# Side-chain preferences at the interface of a minibinder and a YbhB/YbcL family protein

The target is a bacterial Raf kinase inhibitor-like protein of the YbhB/YbcL family. The site considered here comprises its partly helical N-terminal segment, a proline-rich loop with the adjoining strand, and a tyrosine-bearing loop. The binder is a 69-residue miniprotein that presents two helices and their connecting loop. All structures are modeled, so every effect on binding is a prediction rather than a measurement.

Target sequence: MLEHVPAFLGRALKNVRAGHGKLAVARLGAEDTLHKGGFALTSAAFADGEELDPMFTADEEDACAPPLAWTAPPAGTRQLALIVEDPDAPSPEPLVHLIGWGFDGKAGDLFEGDEPPMVGLNSYNQAGWLAPDPPTGHGVHDYVFQLFALDRALDLQPGAGRSALVEAMEGHVLAAAVLTGTYRRAS

Starting binder sequence: MTLSPEERRRARLRRDKRRAAFWIDTLSIFLVEVLTDPATGITLQDAANIAAAIEELKAEHARHARALQ

Folding the sequences together gives this model.
Amino acid sequence: MLEHVPAFLGRALKNVRAGHGKLAVARLGAEDTLHKGGFALTSAAFADGEELDPMFTADEEDACAPPLAWTAPPAGTRQLALIVEDPDAPSPEPLVHLIGWGFDGKAGDLFEGDEPPMVGLNSYNQAGWLAPDPPTGHGVHDYVFQLFALDRALDLQPGAGRSALVEAMEGHVLAAAVLTGTYRRAS
Amino acid sequence: MTLSPEERRRARLRRDKRRAAFWIDTLSIFLVEVLTDPATGITLQDAANIAAAIEELKAEHARHARALQ
Repeated sequence: MLEHVPAFLGRALKNVRAGHGKLAVARLGAEDTLHKGGFALTSAAFADGEELDPMFTADEEDACAPPLAWTAPPAGTRQLALIVEDPDAPSPEPLVHLIGWGFDGKAGDLFEGDEPPMVGLNSYNQAGWLAPDPPTGHGVHDYVFQLFALDRALDLQPGAGRSALVEAMEGHVLAAAVLTGTYRRAS
Repeated sequence: MTLSPEERRRARLRRDKRRAAFWIDTLSIFLVEVLTDPATGITLQDAANIAAAIEELKAEHARHARALQ
């Protein structure tokens, strides 16, 4: 049986959330670039705003990242970078569930469970997908998939974290695409 | 290669211990910020709840650490 984030944490911190204003897209001031040029991010496994299948979450063993697909970014795009964040976590900053970069600056996809070309560290300091594990009783969490079209290739070491990724992207975002899945652990 | 039942149990314990350690550290930082910065918007009741959650997480962490001995 899989262990989950304890219910006492969800109950104790019911009204505490990091906040959507701290998402990478907000930090970078990139909200004005959302879907610029028709740049869009989708998943074959869920629609925007839809609940994630438990197979992608800590409710199932061997959870993996959901599949993603994106349309062509704007002309001038050299590379794409992906970060998945939970802004509803009861923490001072959103939790990072996945960091990737090095995607070609063109339409593309990631199959279910695929890794980005270059993989960064999630909030538990591990490379790859950190399965959603919202505290029981804390309510619905958003898992915000943020894909950035960049005017340059990033020069980051493998295992870069959120701060390094965001710093490297500052001033270089041509467009952003956002896809949101939700999850709640019923009490 | 498939992990044995004992190896899987120990892997889960290490994961659960790491999770507890992460939340202890994260909430401890949060508590300091709340107590030193009134602009955080976190209530005194939320601060008390954070402190209580840290204590429960320490107990959980200790239980997992003992189980791994």

Each trial mutates the current lead, initially the starting binder, and is compared with it. Mutations always refer to the binder.

## The first helix and the connecting loop

In trial 1, Leu27Val + Phe30Asn gives a far poorer predicted binder and is discarded. In the starting design, these first-helix residues lie against the target, Leu27 on Leu13 and Phe30 on Val16, Ser91 and Pro92. The variant cannot be placed reliably, so its contacts are unknown. Loss of nonpolar surface is a plausible cause, although neither mutation is isolated.

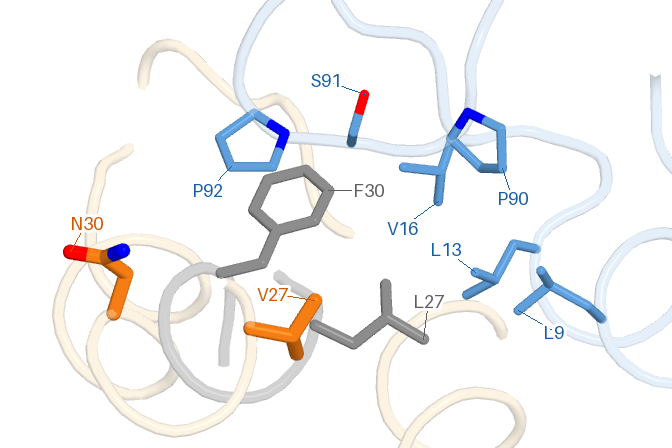
Phe30Asn and Leu27Val, laid onto the earlier pose, with old side chains in gray, new ones in orange and target residues, including Leu13, Val16 and Pro92, in blue. The close-ups each come from a single predicted structure, whose polar contacts are dashed; the text follows the consensus of the predictions, so the two can differ.

In trial 2, Ile42Leu makes predicted affinity much higher, and the variant becomes the current lead. This loop residue rests on target Val16 both before and after. Leucine branches farther from the backbone and may fit that surface better, but the contacts alone do not explain so large a gain.

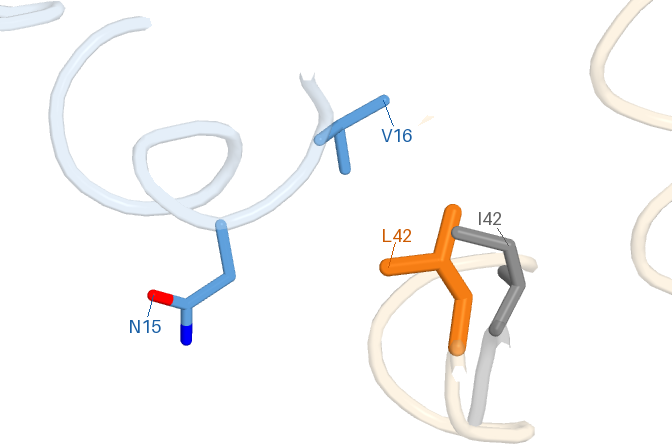
Ile42Leu beside target Asn15 and Val16.

Trial 3, Phe22Tyr + Phe30Glu, yields a much poorer predicted binder and is set aside. Tyr22 keeps the contacts of Phe22 with target Leu95, Ser123 and Tyr124, whereas Glu30 retains target Val16 and Pro92 but loses Pro90 and Ser91. A carboxylate may be costly on this largely nonpolar patch, though the added hydroxyl at position 22 could also contribute.

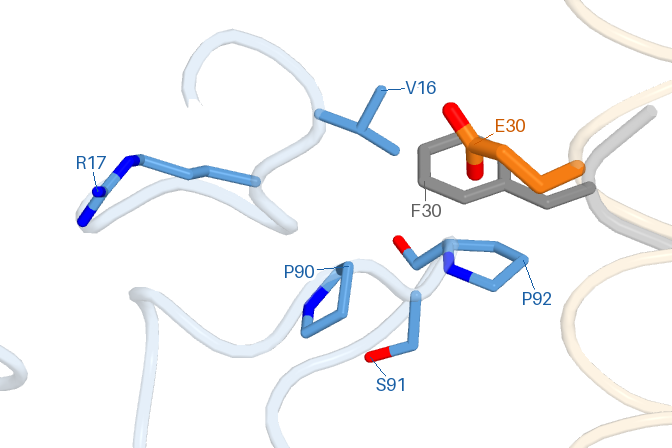
Phe30Glu near target Val16, Pro90, Ser91 and Pro92.

## Contacts along both helices

With Arg18Glu + Leu57Phe, in trial 4, predicted affinity is far lower, and the current lead stands. Glu18, on the first helix, meets target Tyr124 and Asn125, where arginine has no lasting partner. Position 57, on the second, has none in either form. The binder also shifts, losing contacts that include Trp23 with target Leu95 and the hydrogen bond from Asn49 to the backbone of target Ala12. These losses may outweigh the new contacts.

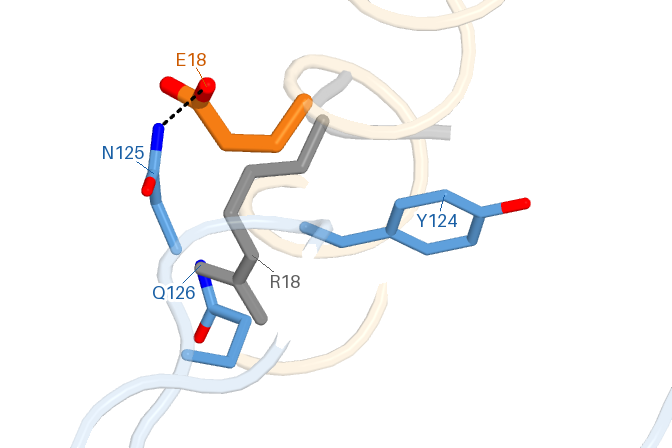
Arg18Glu near target Tyr124, Asn125 and Gln126, with the old binder laid onto the new pose.

Asn49Glu alone, in trial 5, produces a far poorer predicted binder and is not kept. Both side chains reach target Ala12 from the second helix, but only asparagine hydrogen-bonds to its backbone. An amide can donate a hydrogen bond and a carboxylate cannot, so the mutation probably trades a well-matched polar contact for an unpaired charge.

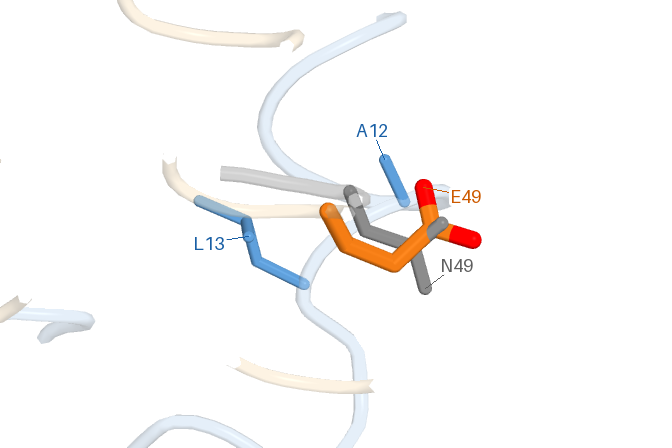
Asn49Glu beside target Ala12 and Leu13.

Trial 6 combines Phe30Tyr + Val34Ile + His64Leu and gives a better predicted binder, so all three carry forward. Tyr30 preserves the ring's contacts with target Val16, Pro90, Ser91 and Pro92 and adds a hydrogen bond to the backbone of target Arg17. Binder Trp23 also gains target Ser91, while positions 34 and 64 have no persistent target contact before or after. The new bond is a visible difference, but the gain cannot be assigned to one mutation.

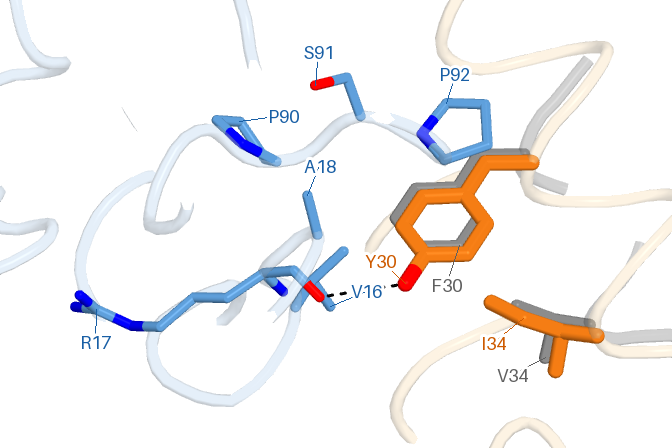
Phe30Tyr and Val34Ile, shown with target Val16 to Ala18 and Pro90 to Pro92.

In trial 7, Ile34Val + Glu56Trp gives higher predicted affinity and becomes the current lead. Position 34 returns to valine and still does not engage the target. Glu56 contacts target Pro6 and Leu9, and the indole of Trp56 extends this to His4 and Val5, although binder Leu57 loses target Val5. Broader coverage of the N-terminal segment is a likely explanation, but the reversion is not tested separately.

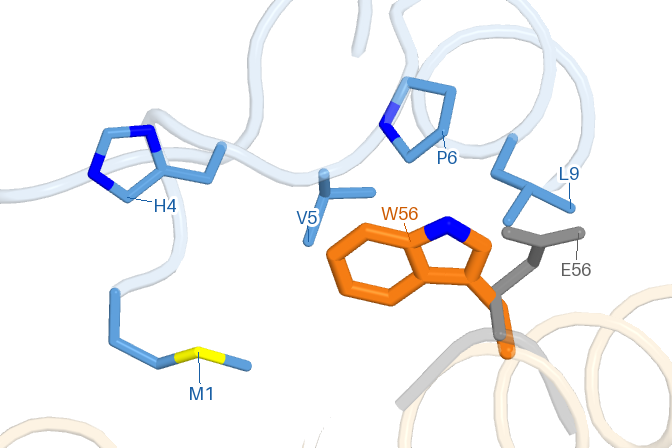
Glu56Trp with target His4, Val5, Pro6 and Leu9.

## Facing the proline-rich loop and the N-terminus

Tyr30Leu, in trial 8, leaves predicted affinity about the same, and tyrosine stays. Leucine keeps target Ser91 and Pro92 but gives up Val16, Pro90 and Arg17, including the backbone hydrogen bond. Neither that bond nor an aromatic ring therefore appears essential in this background.

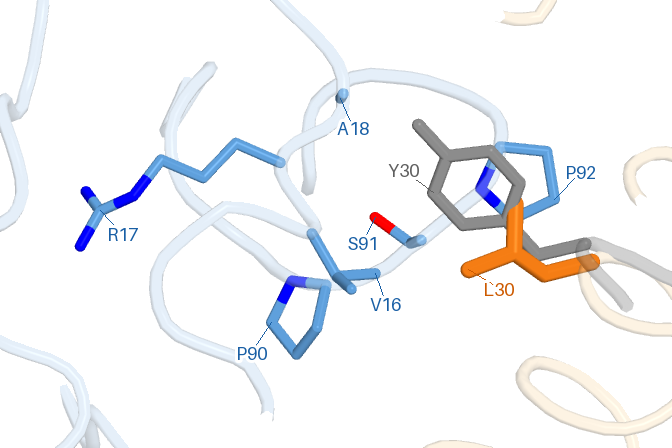
Tyr30Leu near target Val16, Arg17, Ser91 and Pro92.

Trial 9 introduces Leu57Phe by itself and gives a comparable predicted binder, which is not adopted. Leucine touches target Met1, and phenylalanine adds Leu2 and Val5 without evident benefit. This tolerance points toward Arg18Glu as the source of the loss in trial 4, although the backgrounds differ.

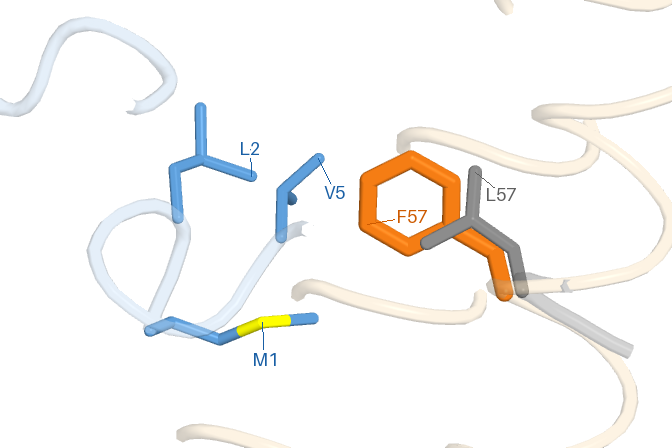
Leu57Phe beside target Met1, Leu2 and Val5.

For Phe22Gly + Tyr30Phe + Leu57Thr, in trial 10, predicted affinity is much lower, and the set is dropped. Gly22 loses the ring's contacts with target Leu95, Ser123 and Tyr124. Phe30 keeps its neighbors but not the hydrogen bond, and Thr57 only grazes target Leu2 instead of resting on Met1. Since trial 8 tolerates losing that bond, Phe22Gly is the leading suspect, especially as glycine also destabilizes helices, but its effect is not isolated.

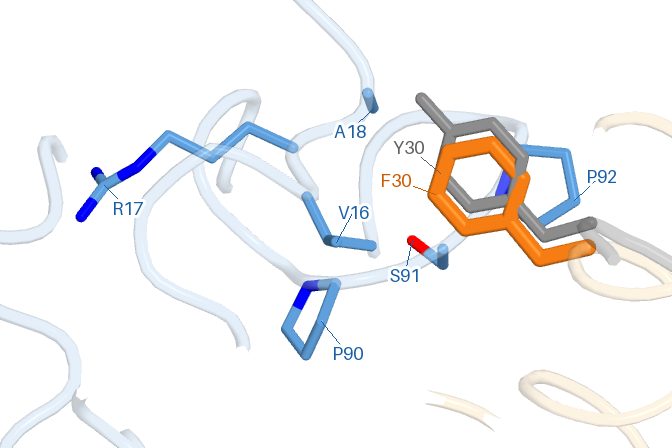
Tyr30Phe with target Val16, Arg17 and Pro90 to Pro92.

In trial 11, Tyr30Lys leaves predicted affinity essentially unchanged, and the current lead is retained. Lysine loses target Pro90 but lies along Val16, Ser91 and Pro92 and hydrogen-bonds to the backbones of Arg17 and Ser91. Its aliphatic stem and terminal amine may stand in for the ring and hydroxyl of tyrosine. Binder Glu33 also gains a salt bridge to target Lys22.

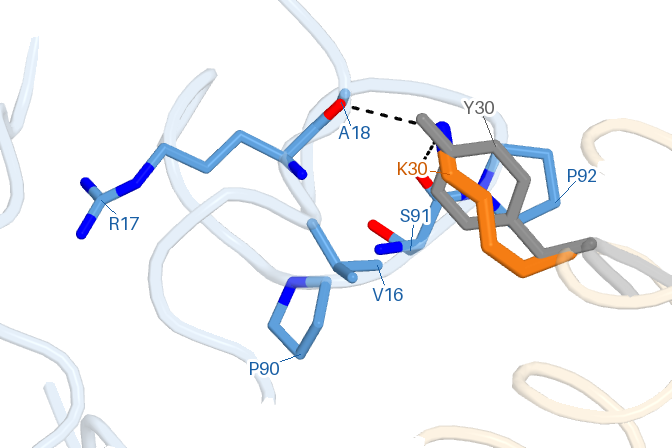
Tyr30Lys near target Val16, Arg17, Ser91 and Pro92.

Thr26Gln, in trial 12, is a similar predicted binder and is not carried forward. The contact of this first-helix residue moves from target Ser91 to Pro92, which binder Ile29 now also reaches. The loop seems to accept either neutral polar side chain.

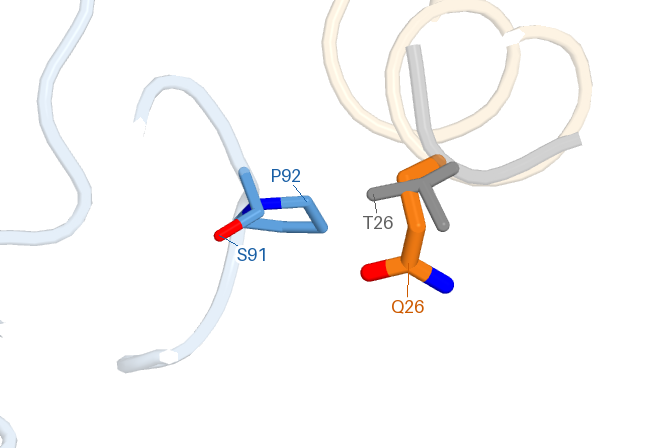
Thr26Gln beside target Ser91 and Pro92.

Trial 13, Ala20Arg + Phe22His, gives a far poorer predicted binder and is rejected. In the current lead, Ala20 just brushes target Met1, and Phe22 sits against target Leu95, Ser123 and Tyr124. The variant has no dependable modeled arrangement. Arginine might crowd the N-terminus, or the more polar histidine might suit the phenylalanine site poorly.

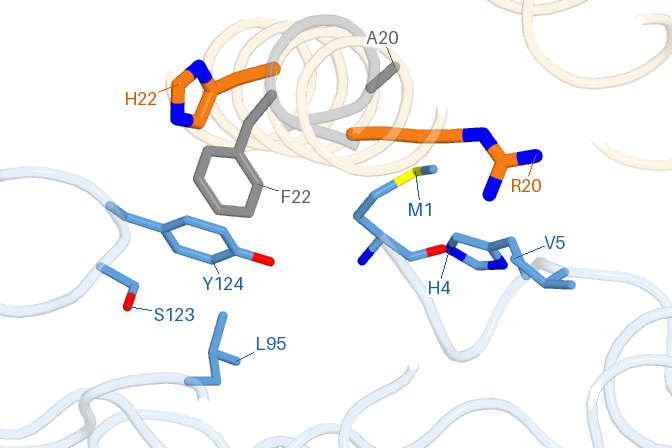
Ala20Arg and Phe22His, laid onto the earlier pose, with target Met1, Leu95, Ser123 and Tyr124.

With Trp23Tyr, in trial 14, predicted affinity is lower, so tryptophan remains. From the first helix, Trp23 spans target Leu2, Pro90, Ser91 and Leu95 and hydrogen-bonds to Tyr124. Tyr23 keeps only target Pro90. The smaller ring apparently cannot bridge these parts of the site, and new contacts from binder Arg8, Arg18 and Arg19 do not make up the difference.

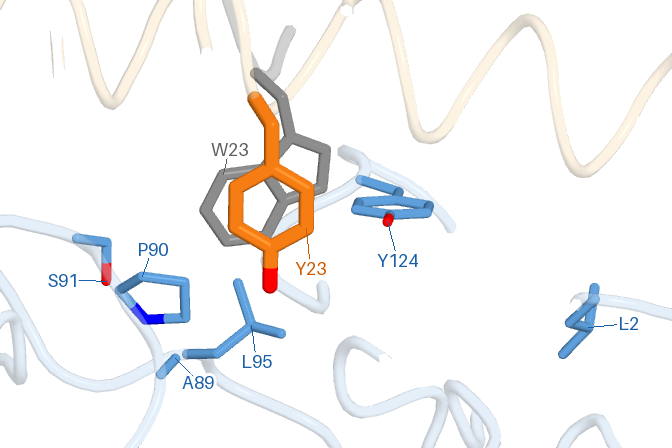
Trp23Tyr among target Leu2, Pro90, Ser91, Leu95 and Tyr124.

## Along the target's N-terminal helix and following loop

Ile50Leu, in trial 15, makes little difference to predicted affinity and is not retained. This second-helix position keeps its contact with target Val16 and adds Leu13, suggesting that either aliphatic isomer fits.

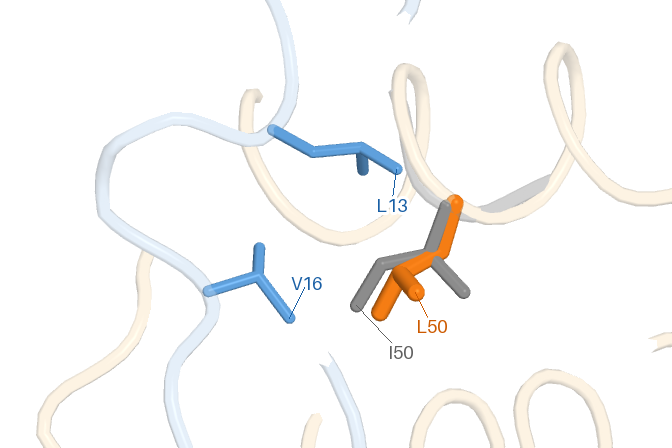
Ile50Leu beside target Leu13 and Val16.

In trial 16, Ala52Met gives a roughly equivalent predicted binder, and alanine stays. Alanine scarcely reaches target Leu9, whereas methionine lies against both Phe8 and Leu9. The cost of ordering a flexible side chain may offset the added packing.

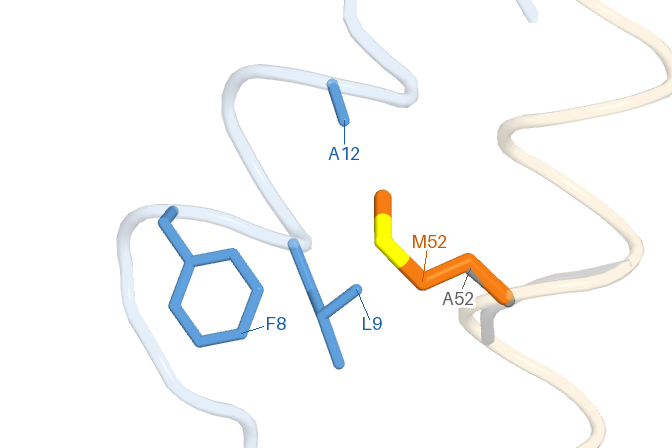
Ala52Met near target Phe8, Leu9 and Ala12.

Trial 17, Asp16Ile + Arg18His + Asp46His, yields a poorer predicted binder and leaves the current lead in place. Both aspartates make only marginal contacts, while Ile16 settles on target Leu2 and His46 on target Val16. His18 loses arginine's faint contact with target Gln126. Elsewhere, binder Leu42 loses target Asn15, and binder Glu60 gains a hydrogen bond to target His4. These mixed changes do not explain the decline.

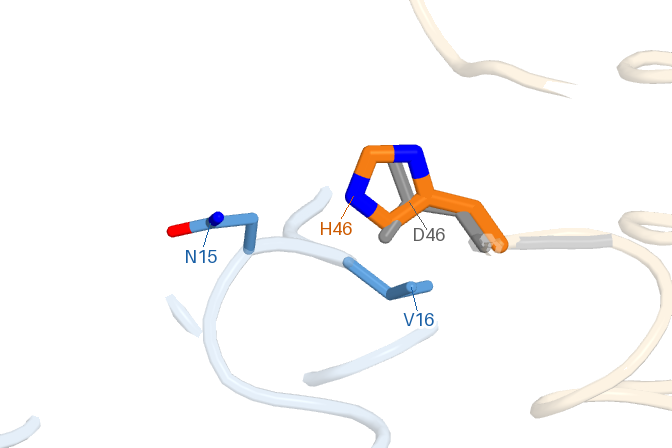
Asp46His beside target Asn15 and Val16.

## The interface as a whole

The best design overall is that of trial 7, a far better predicted binder than the start, with a confidently modeled interface. It carries Phe30Tyr + Ile42Leu + Glu56Trp + His64Leu.

Final binder sequence: MTLSPEERRRARLRRDKRRAAFWIDTLSIYLVEVLTDPATGLTLQDAANIAAAIEWLKAEHARLARALQ

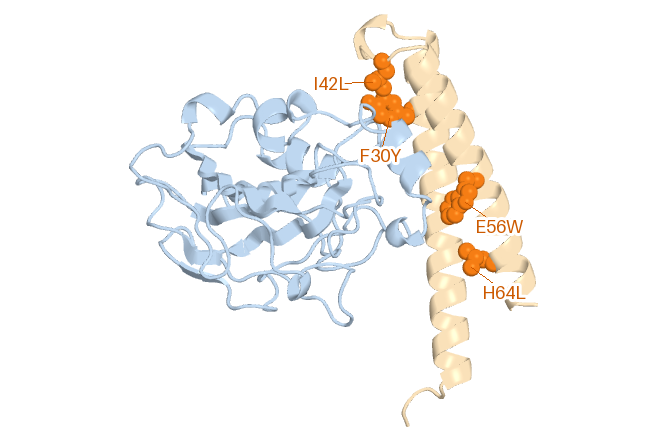
The final complex, with the target in pale blue, the binder in pale orange and side chains that differ from the start as orange spheres.

On the binder's first helix, the predictions favor phenylalanine at position 22, against target Leu95 and Tyr124, and tryptophan at 23, linking those residues to the proline-rich loop. Position 30 accepts tyrosine, leucine or lysine, all of which offer a sizable nonpolar surface. Along the target's N-terminal segment, the favored binder residues are leucine at 42 against Val16, asparagine at 49 for its hydrogen bond to the Ala12 backbone, and probably tryptophan at 56 across His4, Val5, Pro6 and Leu9. Binder positions 26, 50, 52 and 57 allow some variation, but extra contacts there bring no clear predicted gain.

The predictions disfavor glutamate at 49 and tyrosine at 23 most directly. With less certainty, because these mutations occur only in combinations, they also argue against replacing Phe22, placing asparagine or glutamate at 30, and placing glutamate at 18.